Student: The target is a beta/gamma crystallin 'Greek key' domain-containing protein from Actinopteri.

Target sequence: MELFEGADFADQCVEVCEDVPFLQGRGLTKNCINSLKVYGDGAWVLYEEPNFRGRMYIVERGDYSSHVEWQAQNPNIQSIRRVVNYF

Starting minibinder: GKLKLNKKLSKKDRKTLRENLRGFPRIEEKLEKGEMSEKRAKRRLGIKEMAIFQQYFEILVAKEGEIEPKVSKEEIKEVFKEFKKFIKEERKLQ

Co-folded model of the target and the binder:
Amino acid sequence: MELFEGADFADQCVEVCEDVPFLQGRGLTKNCINSLKVYGDGAWVLYEEPNFRGRMYIVERGDYSSHVEWQAQNPNIQSIRRVVNYF
Amino acid sequence: GKLKLNKKLSKKDRKTLRENLRGFPRIEEKLEKGEMSEKRAKRRLGIKEMAIFQQYFEILVAKEGEIEPKVSKEEIKEVFKEFKKFIKEERKLQ
Repeated sequence: MELFEGADFADQCVEVCEDVPFLQGRGLTKNCINSLKVYGDGAWVLYEEPNFRGRMYIVERGDYSSHVEWQAQNPNIQSIRRVVNYF
Repeated sequence: GKLKLNKKLSKKDRKTLRENLRGFPRIEEKLEKGEMSEKRAKRRLGIKEMAIFQQYFEILVAKEGEIEPKVSKEEIKEVFKEFKKFIKEERKLQ
């Protein structure tokens, strides 16, 4: 998955292949994610707080050109992980 | 049962989980409007349920001593049963 600070896949980008409990420690200059691209068939969960806390948003394979497309009211994302099936 | 779970969950944690549960009615609404297929709606509802369960589970485990979440399949099943009861009650109180 690729995370972009700007909308329309602009500005600073970070590639994520594993769960990240603190995104801003991965070279982001802001705590904002305004667009993203999901590769592969798995779903990911975006969280407003570090350590997978706070409000969550779910994204699947595809391109999301703005945070409105994952139905968030703001771009504040601080952690991200894959959906785990426990069964 | 449910009262015991409410004592284990902080007011903030319960509010957050309730807010995350609001996404279920939105998916159901899109299905009713024909904006989403039945197959797609079922998939998204399942993914959302599991994602919220994951957060619920970790809140309960982290509070019990901050131990890494290595639990038996039996413990996971028990927490999932409590989670399903929690969802049912929260939707009734809405």

Tutor: The structures and effects we discuss come from computation, so they are plausible predictions that no measurement has verified.

Student: What does M50→Y do to the binder?

Tutor: It is predicted to be very damaging. M50, in the binder's second helix, lies against the target's N85 and F87. Tyrosine meets the target's Y86 instead, and the pose shifts, pulling binder F53 and Q54 off Y86. A rigid ring probably fits less easily here than flexible methionine.

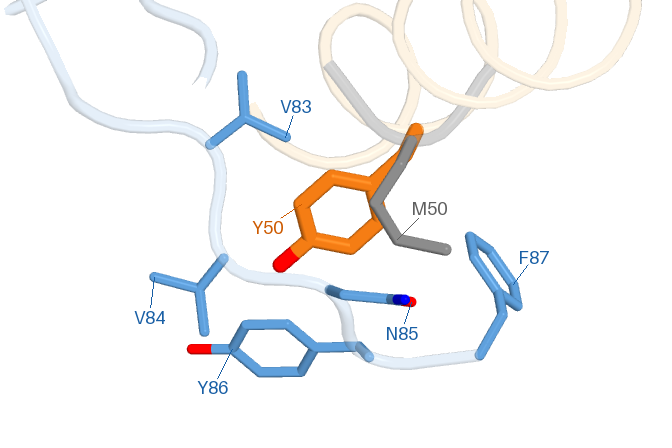
M50→Y near target residues V83 to F87, with the old side chain gray, the new one orange and the target's residues blue. Here and below, any dashes link polar atoms that lie close in one sampled model; the text follows the consensus of the predictions, so the two can differ.

Student: What about K48→E in the same helix?

Tutor: That is predicted to be tolerated, with no real change. Both side chains rest on the target's I58, which suggests that their carbon stems matter more than their charge. Contacts come and go in the first helix, and we keep the starting design.

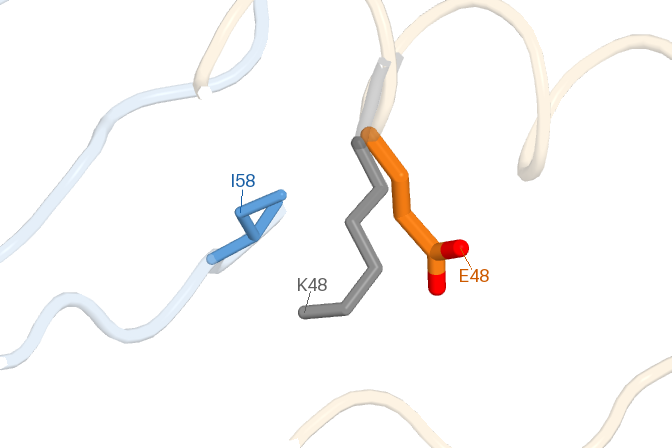
K48→E beside the target's I58.

Student: And I52→L?

Tutor: This swap is also predicted to be tolerated, leaving the design about level. Isoleucine sits against the target's M56, while leucine only grazes it, apparently at little cost. The swap is not kept.

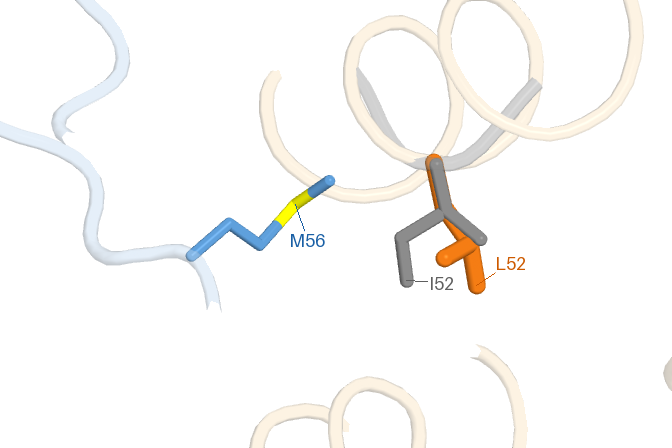
I52→L beside the target's M56.

Student: How do N20→Q, K30→D and E58→K fare together?

Tutor: The combination is predicted to be damaging. In the first helix, Q20 keeps the hydrogen bond to the backbone of target M56 but stops packing on R55, and position 30 has no lasting contact either way. In the second helix, K58 gives up a salt bridge to target R81 and brings positive charge near target R53. Repulsion may contribute, though the swaps cannot be separated.

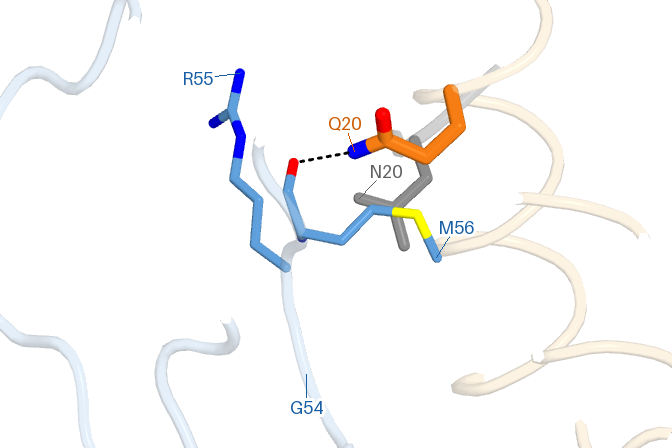
N20→Q with the target's G54, R55 and M56.

Student: What happens with Q54→L?

Tutor: The prediction is that it is damaging. Binder Q54 lies against the target's R81, V84 and Y86, and leucine retains only R81. Nearby, binder M50 leaves N85 and F53 leaves Y86. Glutamine's reach and polar tip seem to suit this spot better than a branched hydrocarbon.

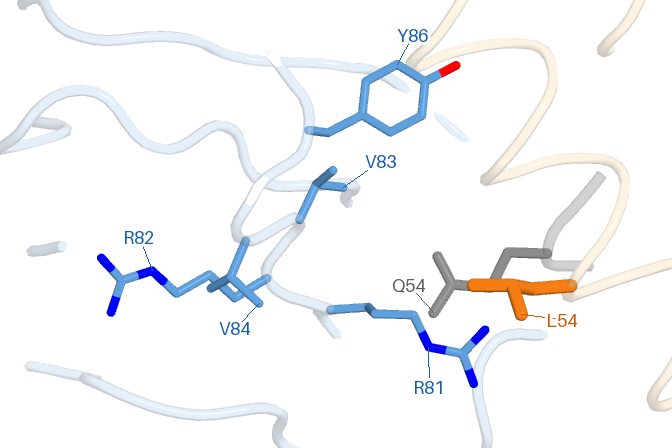
Q54→L with target residues R81 to V84 and Y86.

Student: And K48→P?

Tutor: It is predicted to be severely damaging, and no reliable bound arrangement emerges. Proline lacks the backbone NH that a helix uses for hydrogen bonding. Since glutamate is tolerated here, the likely trouble is distortion of the helix that holds this residue against target I58.

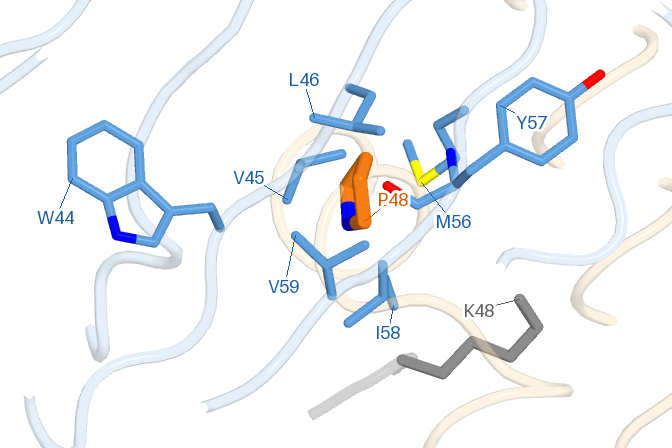
K48→P laid onto the earlier design's pose, near the target's V45, M56 and I58.

Student: What about R43→K, Q55→D and K77→N?

Tutor: Together they are predicted to be highly damaging, leaving the pose uncertain. Beforehand, binder R43 pairs with target E60, and K77 in the third helix just brushes target F87. Binder Q55 hydrogen-bonds to the backbone of target F52 and G54. Aspartate is shorter and cannot donate hydrogen bonds as an amide does, so it is a reasonable suspect, but it is not tested alone.

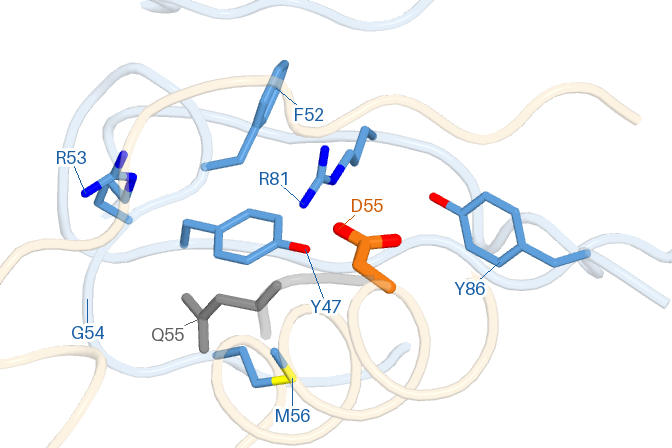
Q55→D laid onto the earlier design's pose, near the target's F52, G54 and M56.

Student: What does F53→E do?

Tutor: This one is predicted to be damaging. The binder's F53 packs against Y86 and F87 at the end of the target chain, while glutamate finds no stable partner. Binder I76, in the third helix, loses both rings too. That aromatic pair seems to need a nonpolar surface against it.

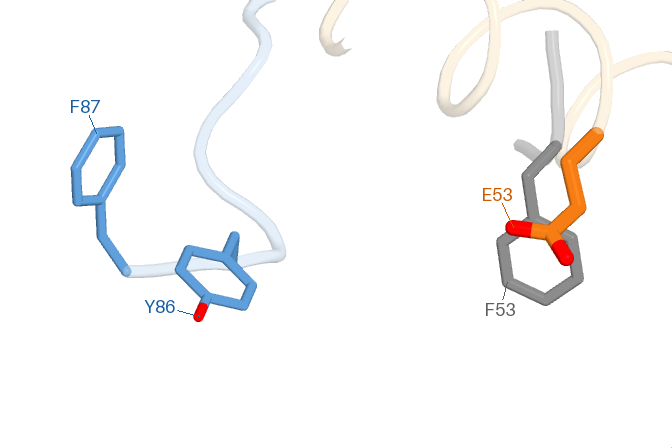
F53→E beside the target's Y86 and F87.

Student: How about E58→Q?

Tutor: It is predicted to be advantageous. The salt bridge to target R81 becomes a hydrogen bond, and glutamine also packs against target F52. Binder I59 now meets target R53, and I67, in a binder loop, meets F52. A neutral amide may sit more comfortably by that ring while still engaging the arginine. This becomes the best design so far, and the next swaps build on it.

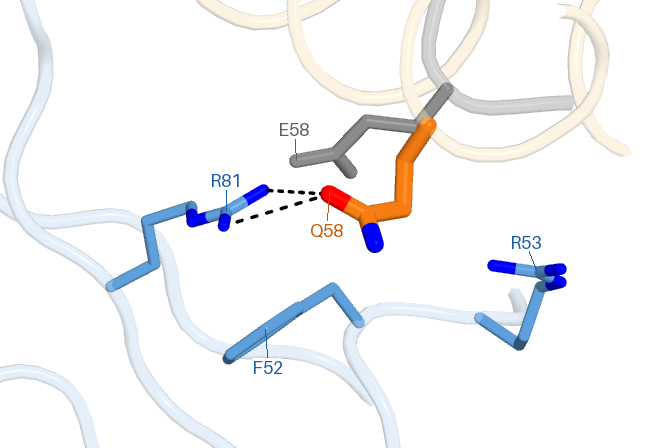
E58→Q with the target's F52, R53 and R81.

Student: What comes of F53→Y, Q58→K and I76→A?

Tutor: That design is predicted to be very damaging, with no dependable pose. Tyrosine adds a hydroxyl at a contact with target Y86, alanine removes most of the side chain covering Y86 and F87, and lysine puts positive charge where glutamine bonds to target R81. Any of these could contribute.

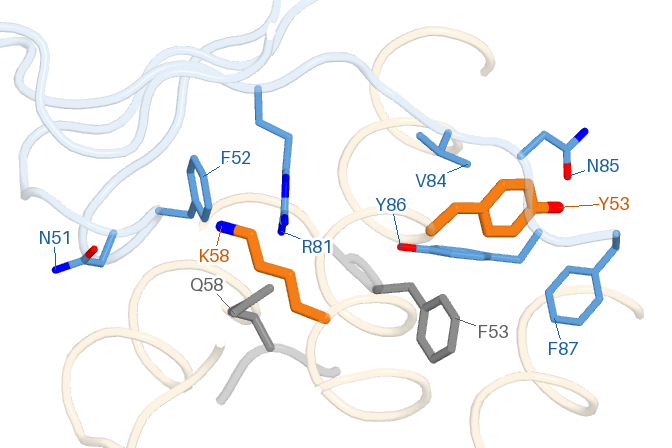
Q58→K and F53→Y laid onto the earlier design's pose, near the target's F52, R81, Y86 and F87.

Student: And R26→E, M50→K and Q54→R?

Tutor: These are predicted to be damaging as a group. Binder position 26 hardly reaches target Q71 either way. K50 hydrogen-bonds to target N85 but abandons V83 and F87. In the best design so far, Q54 hydrogen-bonds to the backbone of target R82 and V84. Arginine keeps the R82 bond and adds one to Y86, but loses V84 and approaches the like charge of R81. The new bonds apparently do not repay the losses.

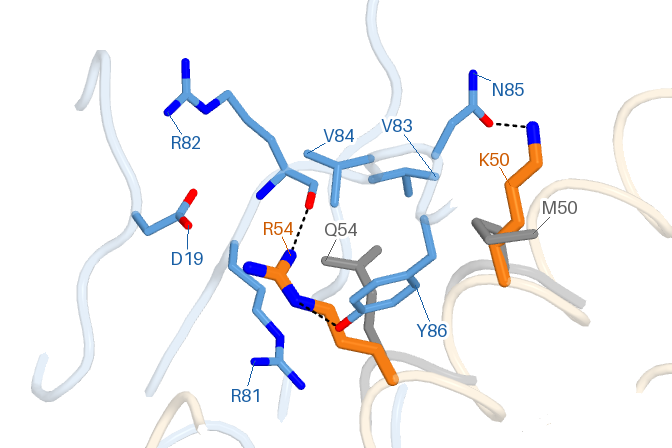
Q54→R and M50→K with target residues R81 to Y86.

Student: What about R43→Q, M50→F and I59→D?

Tutor: The set is predicted to be strongly damaging, and the binder cannot be placed with confidence. Glutamine cannot keep the salt bridge to target E60, phenylalanine brings another rigid ring to position 50, and aspartate replaces the isoleucine lying against target R53. Which matters most is unresolved.

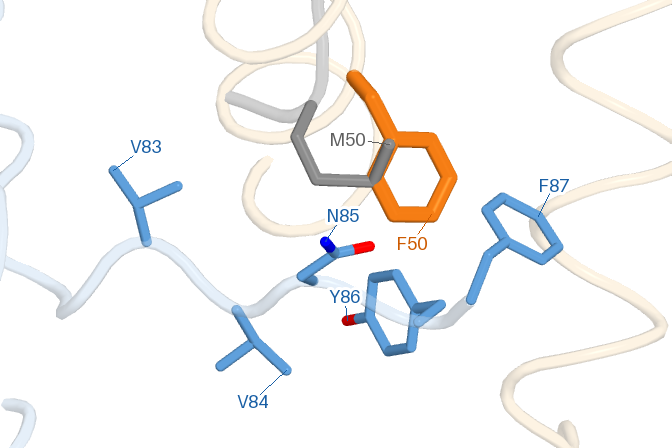
M50→F laid onto the earlier design's pose, near target residues V83 to F87.

Student: How do R26→Y, A51→L and I52→W turn out?

Tutor: They are predicted to be badly damaging, again without a trustworthy pose. Binder R26 has little contact to lose, but A51 and I52 lie against I58 and M56 on a target strand. Enlarging both could crowd the helix off that surface, although this remains an inference.

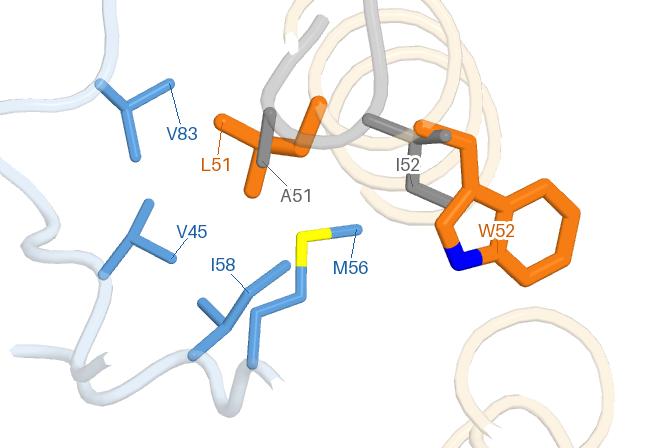
A51→L and I52→W with the target's V45, M56, I58 and V83.

Student: And F53→L by itself?

Tutor: Leucine there is predicted to be damaging. It still touches target Y86, but farther away binder Q58 leaves target F52, and binder I67 loses its backbone hydrogen bond to R81. The local contacts do not explain this well. With glutamate also doing poorly, phenylalanine's broad, flat shape may matter as well as its nonpolar character.

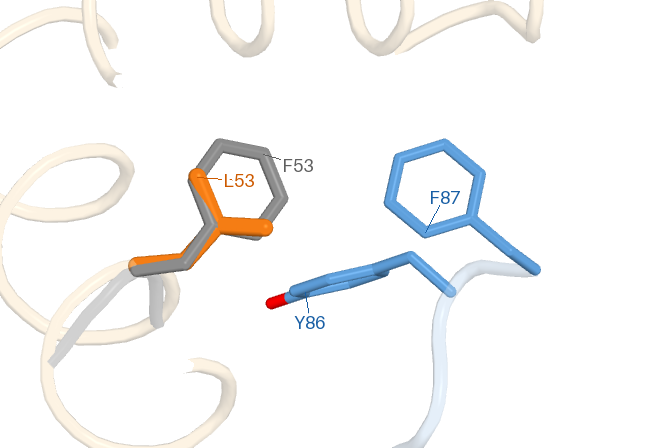
F53→L beside the target's Y86 and F87.

Student: What happens with M50→K, Q54→E and I67→S?

Tutor: The trio is predicted to be very damaging. K50 loses target F87, and E54 keeps the backbone bond to target V84 but not to R82, as might follow from losing the amide's donor group. S67 preserves isoleucine's contacts with target F52 and R81. Elsewhere, binder E19 parts from target R55 and Q58 from F52, so the losses are widely spread.

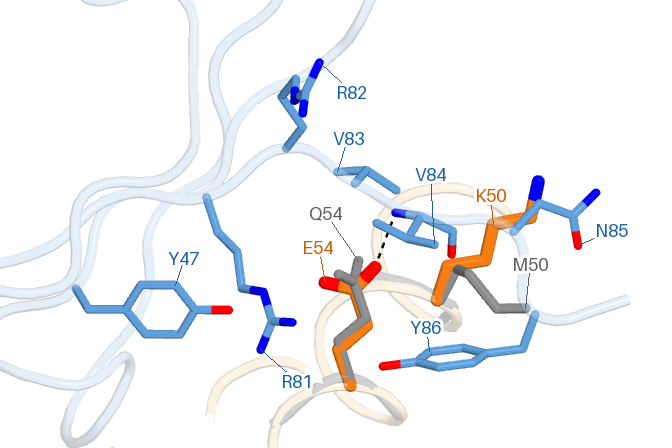
Q54→E and M50→K with the target's Y47 and R81 to Y86.

Student: What about E19→Q, A51→E and Q54→L?

Tutor: This design is predicted to be heavily damaging. Q19 turns a salt bridge with target R55 into simple packing. E51 gains a salt bridge to target R81 but leaves I58, and L54 loses the backbone bonds to R82 and V84. Binder M50 and F53 also lose contacts at the end of the target chain, much as they do with Q54→L alone. A new salt bridge is evidently not enough.

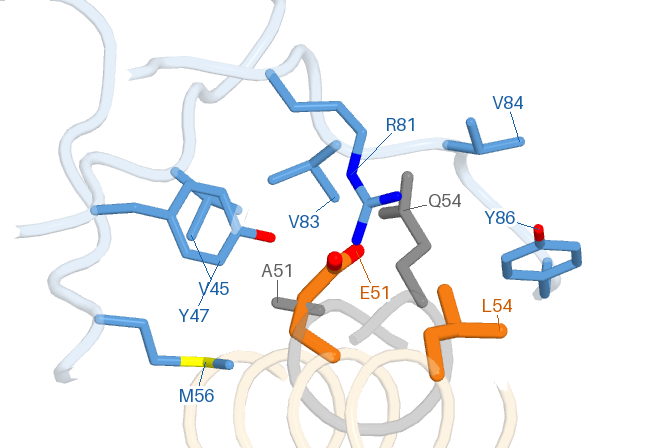
A51→E and Q54→L with the target's V45, M56, R81, V84 and Y86.

Student: And R26→Q, M50→Y and I52→V?

Tutor: Their joint effect is predicted to be severely damaging. Position 26 stays at the fringe of target Q71, and V52 still meets target M56. Y50 retains target F87 but loses V83 and N85, and the salt bridge from binder E19 to target R55 disappears. Tyrosine is the likeliest cause, given its effect alone.

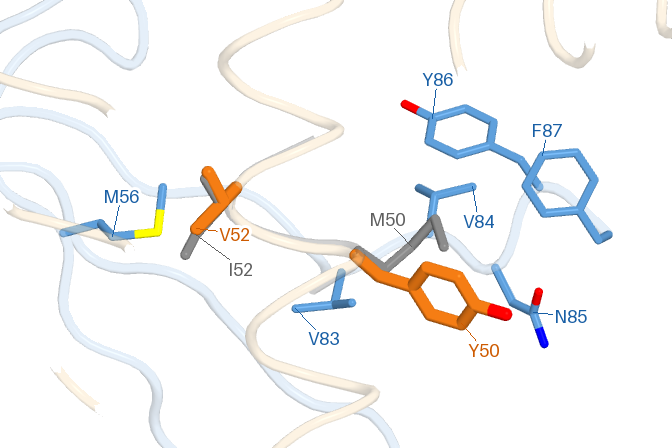
M50→Y and I52→V with the target's M56 and V83 to F87.

Student: How do R44→K, K48→H and I52→L fare?

Tutor: They are predicted to be advantageous together. Binder R44 scarcely reaches target E60, whereas K44 forms a salt bridge with it. H48 stays against target I58, and L52 against M56. The added charge pair is a plausible explanation, and I52→L alone was neutral earlier, but the credit belongs to the set. All three join Q58 in the best design so far.

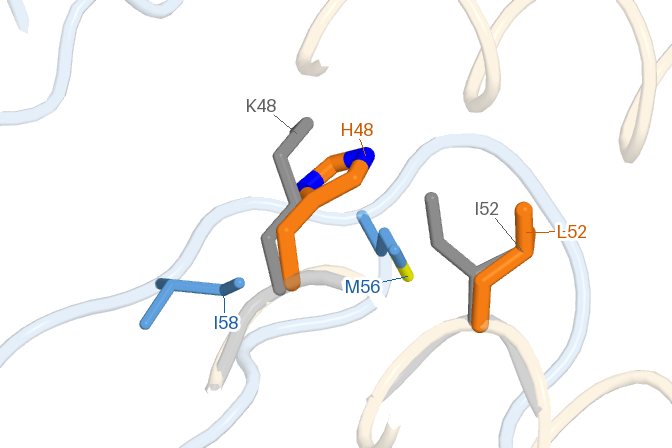
K48→H and I52→L with the target's M56 and I58.

Student: What about T16→Q, M50→Y and I59→Q?

Tutor: This combination is predicted to be damaging. Q16 stays against target G54, while Q59 largely withdraws from target R53. Y50 gains a hydrogen bond to target N85, but both it and binder F53 lose F87. Weaker coverage of that ring may contribute, and none of these swaps is kept.

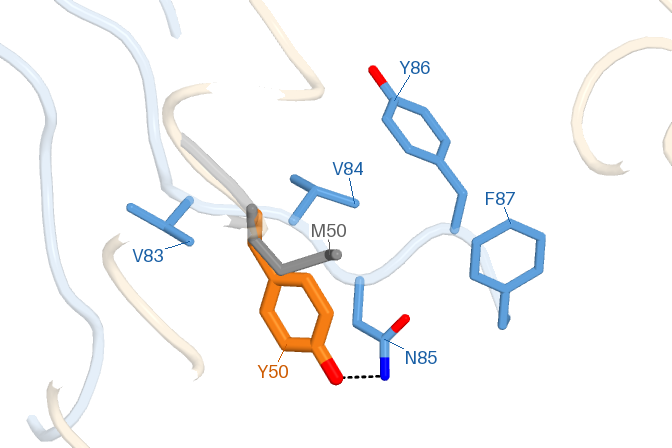
M50→Y with target residues V83 to F87.

Student: Which design comes out best overall?

Tutor: The one carrying R44→K, K48→H, I52→L and E58→Q. It is predicted to be far better than the start, with a confidently modelled interface.

Final sequence: GKLKLNKKLSKKDRKTLRENLRGFPRIEEKLEKGEMSEKRAKRKLGIHEMALFQQYFQILVAKEGEIEPKVSKEEIKEVFKEFKKFIKEERKLQ

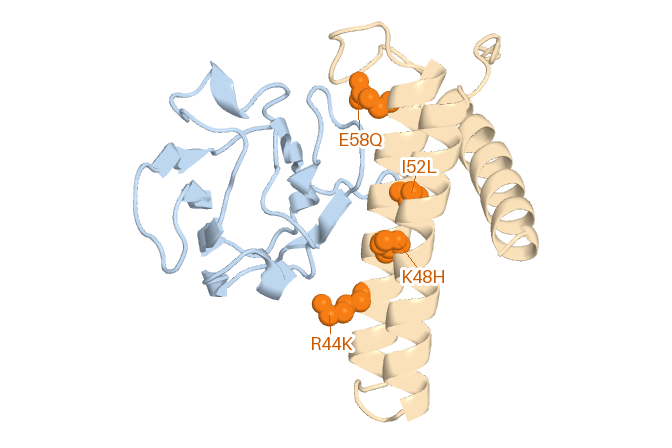
The whole final complex, with the target pale blue, the binder pale orange and the side chains that differ from the start as orange spheres.

Student: So what does this target want from a binder?

Tutor: The predictions favor an interface carried by the second helix. Binder I47, H48, A51 and L52 cover the target's nonpolar M56, I58 and V83. Position 48 accepts several side chains and 52 takes isoleucine or leucine, while 51 seems best left small. The target's Y86 and F87 are covered by flexible M50 and aromatic F53, supported by I76 and F80 from the third helix.

The predictions also favor neutral amides for hydrogen bonding: binder N20, Q54 and Q55 to the target's backbone, and Q58 to R81, beside the F52 ring. Charge pairs appear useful where binder R43 and K44 meet target E60, and binder K12 meets target E49.

They disfavor proline in the second helix, tyrosine at 50, and leucine or glutamate at 53. Leucine at 54 also does poorly. With less certainty, because those swaps come in groups, they argue against extra bulk at 51 and 52, and against positive charge at 54 or 58, near the target's arginines.